Engineer: The target is a HEAT repeat protein from Actinomycetota, possibly one domain of it. Its site is mostly helical, with a few loop residues, and the binder is an antibody Fv.

Target: MPDDIENLVRRLVGGDSTVAPELLDLAKTDNSPILLVAAALVAGAPGDLLTRATASAATTRDRQLVAIATAHLDGDEDRLDGFVRDHLAEHPDNVLVAWIAAQHIDPQR

Starting binder: VH: EVQLVESGGGLVQPGGSLRLSCAASGFTAILDYVHWVRQAPGKGLEWVASILRYYEIISYADSVKGRFTISADTSKNTAYLQMNSLRAEDTAVYYCARAALFFLVVVDNEHNSIYWGQGTLVTVSS VL: DIQMTQSPSSLSASVGDRVTITCRASQSSSINVAWYQQKPGKAPKLLIYSTDILESGVPSRFSGSRSGTDFTLTISSLQPEDFATYYCQQFHRKSTFGQGTKVEIK

The two are predicted to dock like this:
């Protein structure tokens, strides 16, 4: 359910690592792009999760989310920064994208 | 405890300028929006401007575009609204608000999604 | 730009009543709505964000929902402290507030 997935993602971003097994278990059968991206981030080695997320992404919001996750996991910091900026201009409350971005921001700024 | 304090309001003639400040303490998010929202006497809330500090993503209401400039100084944990070419219809209480997308280092479920200051009054009158 | 048309502009209700306030977005898109309560002389207080998520510390009698372009704030059992003005807000590139709904307790 979208509300359940959104709650798990907010808890993950909030530092509750105990949601990781639940996210991974849901991702076995649920093709929600945000769930699959969250599971890929938790796994650190996405396997087919991002491929499935790409296939199920029907909106610009979801396609951007997948592109951001891919750039992050590939270590492509130049593309990541541009993708995050473009996404947050349209979707300023996307906590998963903000969480990814925070991992690359210089804490001295 | 998070506190936001607006300052810089006052009485100014039409065509004049004012600079509002929003100083934050206890606010440690690395990704955050600063918003300016105003409320004319007896009227509703009107969004004025926003900045996502790190990426410098800025937007303005059409009513202020070209006259107002939002900015932030990370070293002082302070945001600004430079208001030029002021008009009588700009008379309002100006609130700053800060919405934390993600807190650096320590994140828990006890933080609020948005914090508001108490407002500063701007009066534009002859 | 997305405009939010809020209704009603005011209402009177008794303690214990169910109250609903509606905001209609001018465009159908992937937007979320926040709901605020404001009492005289005070800054707005966030009640609901992301359309239906209750802010920490807000009583469970408040809830948010969506049907198409219509967003609704519901107070399931009105209390004396709920006398206030309520605003919806969307944030999609630019932000807009609804015009406000003044709730008066009979």
């Amino acid at each position: 359910m979208p509300d359940d997935i959104e709650n798990l993602v907010r808890r993950l971003v909030g530092g509750d690592s105990t949601v990781a097994p639940e996210l991974l278990d849901l991702a076995k059968t649920d093709n929600s792009p945000i769930l699959l991206v969250a599971a890929a981030l938790v796994a650190g080695a996405p396997g087919d999760l991002l491929t499935r997320a790409t296939a199920s992404a029907a909106t610009t919001r979801d396609r951007q989310l997948v592109a951001i996750a891919t750039a992050h996991l590939d270590g492509d910091e130049d593309r990541l920064d541009g993708f995050v900026r473009d996404h947050l201009a349209e979707h300023p409350d996307n906590v998963l994208v903000a969480w990814i971005a925070a991992q690359h921001i210089d804490p001295q700024r | 405890e998070v506190q936001l304090v607006e300052s810089g309001g006052g009485l100014v003639q039409p065509g004049g300028s004012l600079r509002l400040s929003c100083a934050a303490s206890g606010f440690t998010a690395i990704l955050d929006y600063v918003h300016w929202v105003r409320q004319a006497p007896g009227k509703g809330l009107e969004w004025v401007a926003s900045i996502l500090r790190y990426y410098e993503i800025i937007s303005y209401a059409d009513s202020v575009k070209g006259r107002f400039t939002i900015s932030a100084d990370t070293s002082k944990n302070t945001a600004y609204l430079q208001m030029n070419s002021l008009r009588a219809e700009d008379t309002a209480v100006y609130y700053c608000a800060r919405a934390a997308l993600f807190f650096l280092v320590v994140v828990d479920n006890e933080h609020n999604s948005i914090y508001w200051g108490q407002g500063t009054l701007v009066t534009v009158s002859s | 730009d997305i405009q939010m048309t809020q209704s009603p502009s005011s209402l009177s209700a008794s303690v214990g009543d169910r109250v609903t306030i509606t905001c209609r977005a001018s465009q159908s898109s992937s937007i979320n709505v926040a709901w605020y309560q404001q009492k005289p002389g005070k800054a707005p207080k966030l009640l609901i964000y992301s359309t239906d998520i209750l802010e920490s510390g807000v009583p469970s009698r408040f809830s948010g929902s969506r049907s198409g372009t219509d967003f609704t704030l519901t107070i399931s059992s009105l209390q004396p402290e709920d006398f206030a003005t309520y605003y919806c807000q969307q944030f999609h590139r630019k932000s807009t507030f609804g015009q406000g709904t003044k709730v008066e307790i009979k």

Analyst: Every structure and outcome here is computed from a model of the interface, not measured. H: and L: mark the binder's heavy and light chains, target residues have no prefix, and numbering is sequential along each chain. Each step is compared with the baseline, the best design so far.

Engineer: Would H:F102->T make the complex more or less stable?

Analyst: About equally stable, by prediction, so the baseline stays. In CDR-H3, phenylalanine rests against V13, W99 and A102, while threonine makes no lasting contact. The ring appears dispensable.

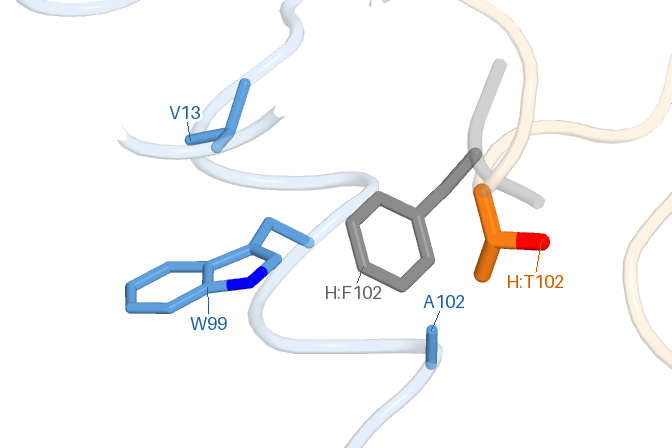
H:F102->T near V13, W99 and A102, with the old side chain gray, the new one orange and target residues blue. Here and below, any dashes link polar atoms that lie close in one sampled model; the description keeps to bonds found in a majority of the models.

Engineer: Is binding stronger or weaker with L:F91->Y + L:R93->K?

Analyst: Neither; it is predicted to be about equal, and the pair is left out. The CDR-L3 ring trades P92 for D93, and lysine keeps arginine's salt bridge to E90, suggesting either positive side chain serves.

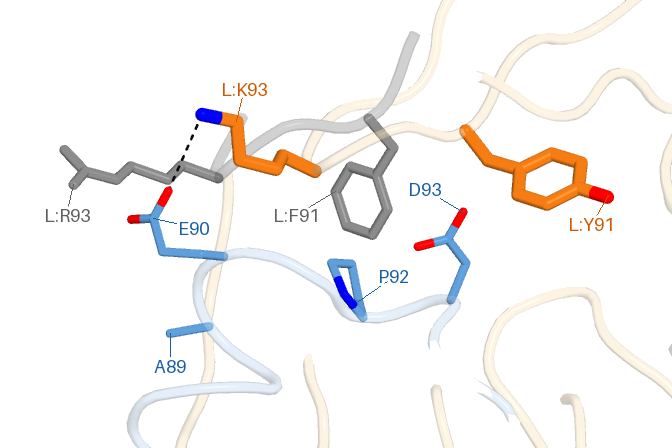
L:F91->Y + L:R93->K with E90, P92 and D93.

Engineer: Is L:S30->W tolerated without loss of affinity?

Analyst: No, predicted affinity falls. This CDR-L1 serine has no steady contact to lose. Tryptophan may be too bulky, but the variant cannot be placed reliably, so the cause is unclear.

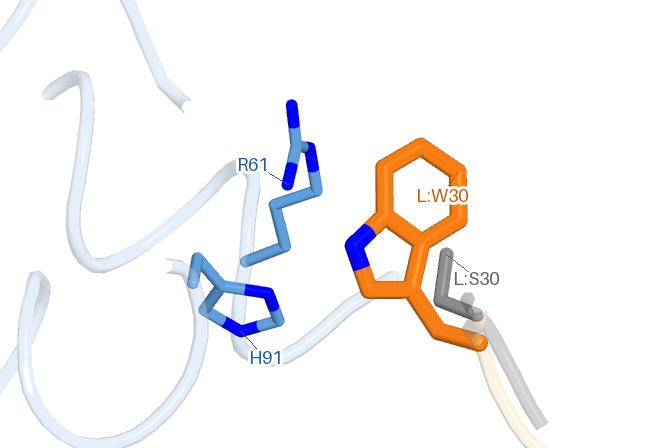
L:S30->W laid onto the earlier pose, near R61 and H91.

Engineer: Briefly, what does H:Y55->L do to binding?

Analyst: It greatly impairs predicted binding. The CDR-H2 tyrosine lies against V84, R85 and L88, with a backbone hydrogen bond to R85. The variant's pose is uncertain, but leucine probably cannot cover that helical surface as the broad ring does.

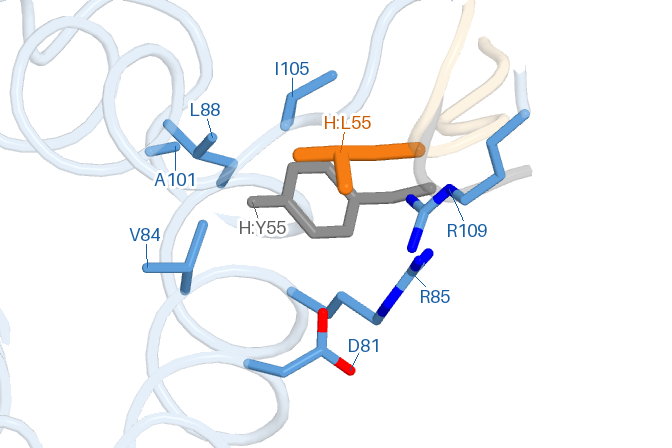
H:Y55->L with V84, R85 and L88.

Engineer: True or false: H:Y55->V binds less tightly than the baseline.

Analyst: True, far less tightly in the prediction, again without a dependable pose. Two aliphatic replacements suggest that hydrophobicity alone cannot substitute for tyrosine along V84, R85 and L88.

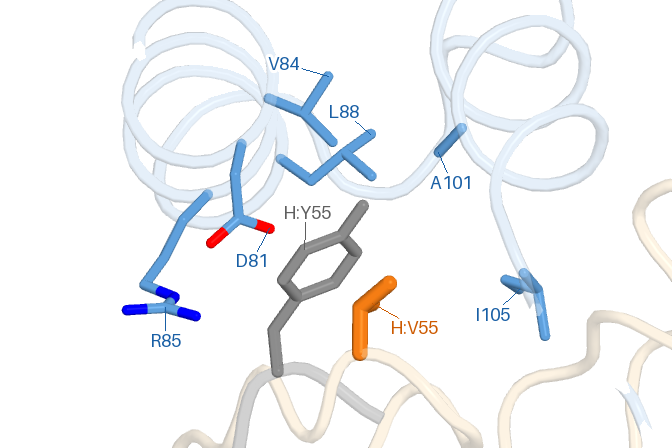
H:Y55->V beside V84, R85 and L88.

Engineer: With H:H111->D + L:N32->F, is the complex more or less stable?

Analyst: More stable as modelled, and this becomes the baseline. In CDR-L1, asparagine only grazes D93, whereas phenylalanine lies against both R10 and D93. H:111 has no steady contact before or after. Elsewhere, H:Y55 gains D81, H:L31 trades A98 for A101, H:Y33 loses P92 and H:Y54 loses R109. An aromatic face plausibly suits arginine, but neither mutation is tested alone.

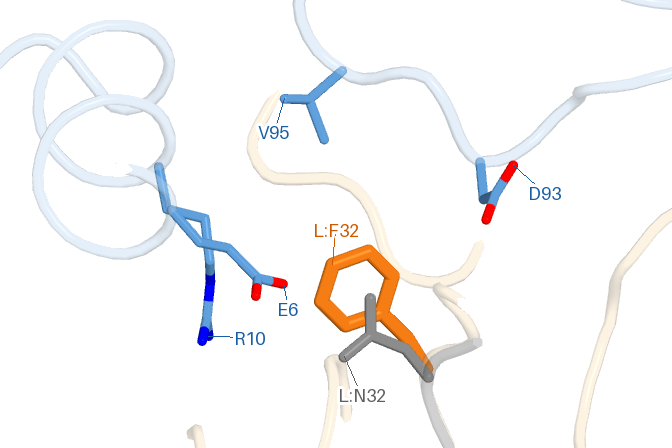
L:N32->F near R10 and D93, with the old binder laid onto the new pose.

Engineer: Pick the word for binding with H:V106->L: stronger or weaker?

Analyst: Neither; the prediction is about level, so valine stays. Leucine reaches from CDR-H3 onto V13, which valine only brushes, and H:V107 gains R10. However, L:F32 loses D93, perhaps offsetting those gains.

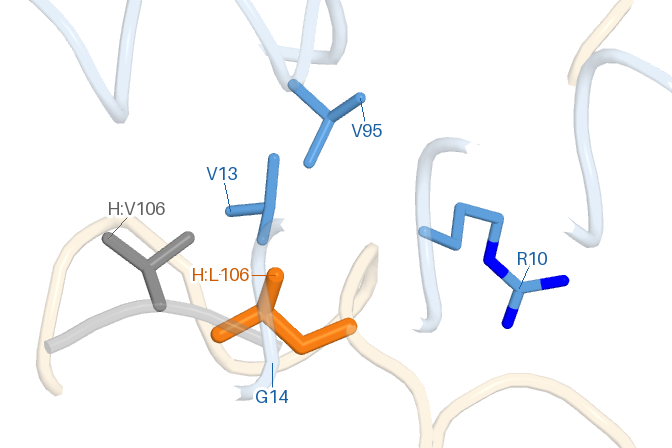
H:V106->L near R10, V13 and G14, with the old binder laid onto the new pose.

Engineer: Does affinity survive H:I30->E + H:L31->W?

Analyst: No, much of the predicted affinity is lost. In CDR-H1, glutamate gives up isoleucine's contact with I105. Leucine touches A101, A102 and I105, while tryptophan meets I105 and D106, and the pose shifts. Charge or bulk could each disturb this nonpolar patch.

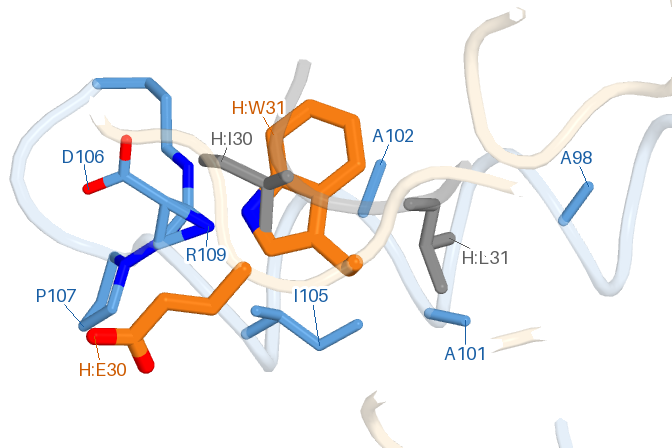
H:I30->E + H:L31->W with A101, A102, I105 and D106.

Engineer: In short, H:V105->L and binding?

Analyst: Predicted binding improves, and the mutation joins the baseline. Valine skims R10, whereas leucine settles against D93 and V95, probably thanks to its longer reach. Nearby in CDR-H3, H:F102 picks up V13 and H:V107 meets R10 and R11, although L:F32 loses D93.

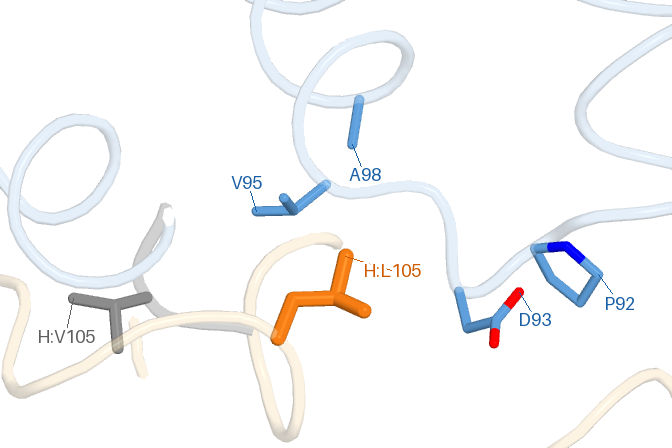
H:V105->L near D93 and V95, with the old binder laid onto the new pose.

Engineer: True or false: H:L31->D + L:F32->W loosens binding.

Analyst: True, and the computed loss is large. Aspartate keeps I105 but loses A101 and A102, which H:L101 now touches, and H:Y54 loses its hydrogen bond to D81. Tryptophan still meets R10. A charge on the nonpolar patch is a likely cost, though the larger ring may contribute.

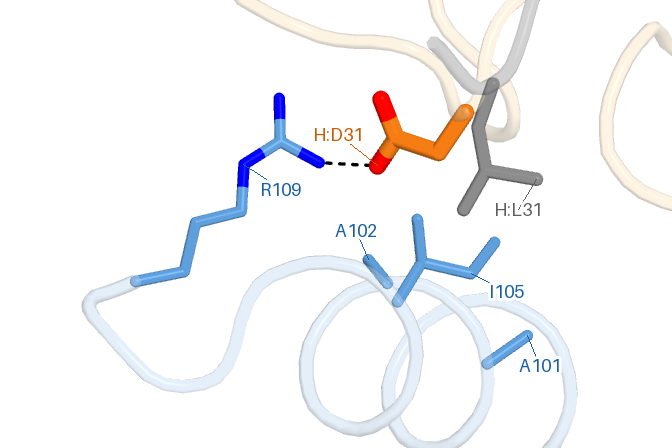
H:L31->D with A101, A102 and I105.

Engineer: If H:F102->L goes in, is the complex more or less stable?

Analyst: More stable, by prediction, so it is carried forward. Phenylalanine here touches V13, A98, W99, A102 and R109; leucine keeps only A98 and W99. In CDR-L2, L:D52 gains a salt bridge to R10, while H:D111 loses one to R109 and H:N109 leaves G14. Since threonine is neutral in the starting design, shrinking alone seems insufficient; a medium hydrophobic side chain may simply fit better.

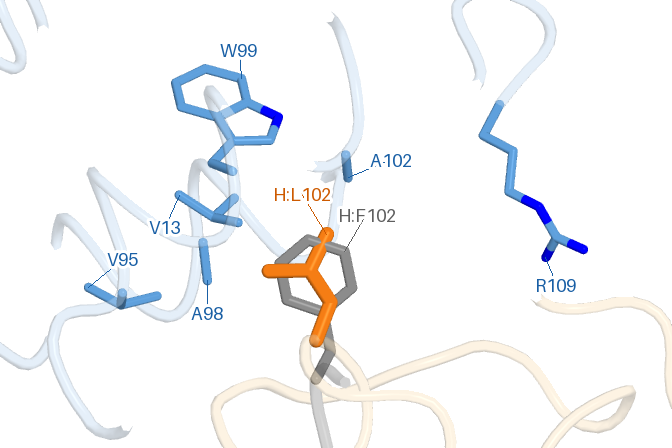
H:F102->L with V13, A98, W99 and A102.

Engineer: Stronger or weaker with H:L31->N + L:H92->S?

Analyst: Much weaker, as modelled. Asparagine holds I105 but neither A101 nor A102, and H:Y55 loses L88. In CDR-L3, histidine brushes P92 and D93, serine only P92. Even uncharged polarity may suit H:31 poorly, though the two effects cannot be separated.

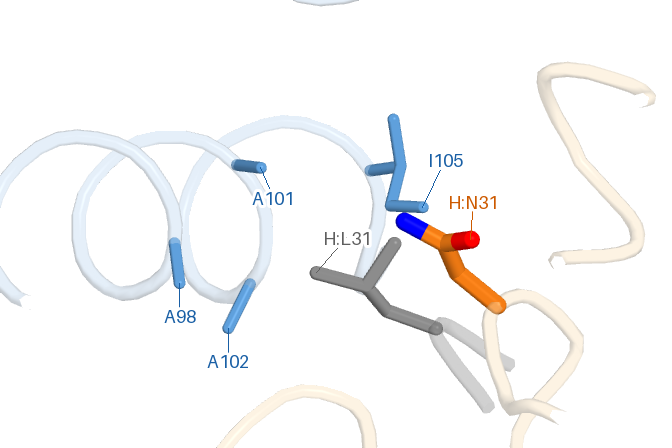
H:L31->N beside A101, A102 and I105.

Engineer: Can the binder take H:L31->V + L:D52->N without losing affinity?

Analyst: No, expected affinity drops. Valine is nonpolar but shorter, and reaches only I105. Neutral asparagine gives up the R10 salt bridge, and L:S50 loses its backbone hydrogen bond to R10. Either mutation could be responsible.

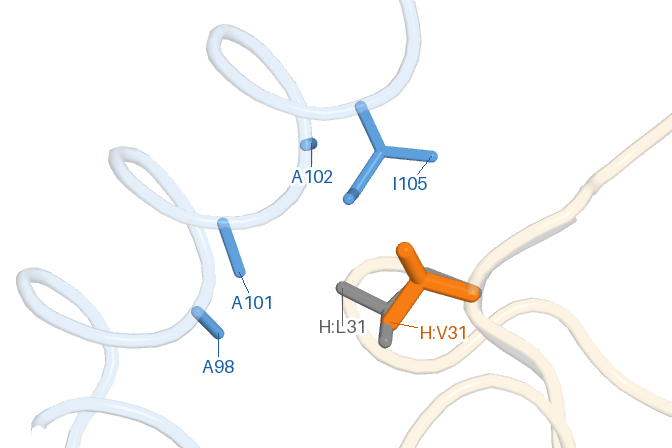
H:L31->V near A101, A102 and I105.

Engineer: Briefly, how does H:E56->D + H:L105->H affect binding?

Analyst: It sharply impairs predicted binding. The shorter acid loses a faint touch on R85, and histidine loses leucine's hold on D93 and V95. H:L102 also leaves W99, and H:V106 leaves V13. Disrupted CDR-H3 packing seems the likelier cause, but it is not isolated.

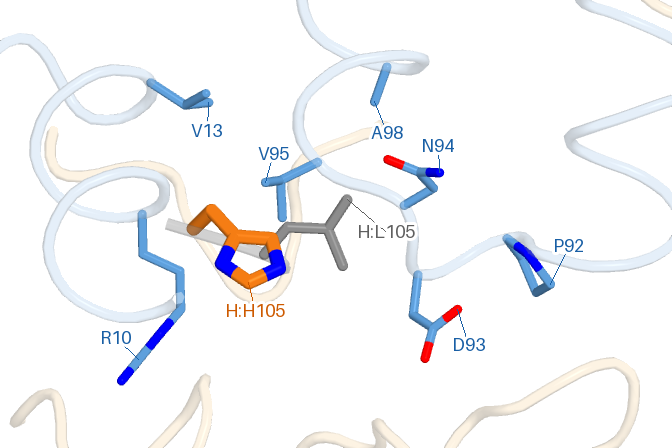
H:L105->H with V13, D93 and V95.

Engineer: Which design comes out best overall?

Analyst: The one carrying H:F102->L + H:V105->L + H:H111->D + L:N32->F. It is predicted to bind far better than the start, with a confidently modelled interface.

Final binder: VH: EVQLVESGGGLVQPGGSLRLSCAASGFTAILDYVHWVRQAPGKGLEWVASILRYYEIISYADSVKGRFTISADTSKNTAYLQMNSLRAEDTAVYYCARAALLFLLVVDNEDNSIYWGQGTLVTVSS VL: DIQMTQSPSSLSASVGDRVTITCRASQSSSIFVAWYQQKPGKAPKLLIYSTDILESGVPSRFSGSRSGTDFTLTISSLQPEDFATYYCQQFHRKSTFGQGTKVEIK

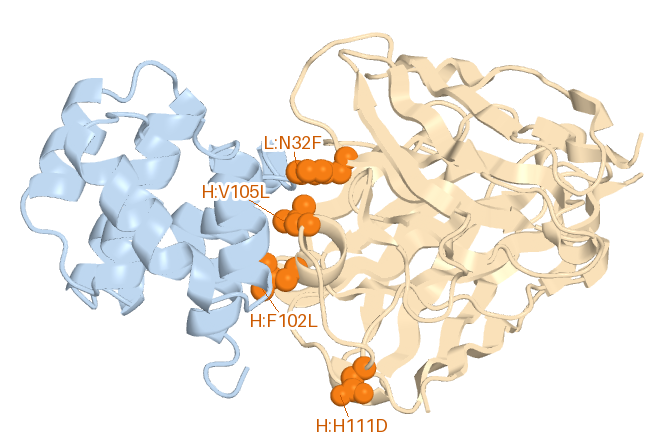
The final complex, with the target pale blue, the binder pale orange and side chains that differ from the start as orange spheres.

Engineer: What does this target want from a binder?

Analyst: The predictions favor tyrosine at H:55, spanning D81, V84, R85, L88, A101 and I105, and leucines at H:102 against A98 and W99 and at H:105 against D93 and V95. Single mutations support each choice.

Evidence from paired mutations is less direct. It favors leucine at H:31 on A101, A102 and I105, phenylalanine at L:32 and aspartate at L:52 around R10, and allows arginine or lysine at L:93 opposite E90.

The predictions argue against smaller aliphatic residues at H:55 and tryptophan at L:30. More tentatively, they disfavor histidine at H:105 and charged, polar, shorter or much bulkier replacements at H:31.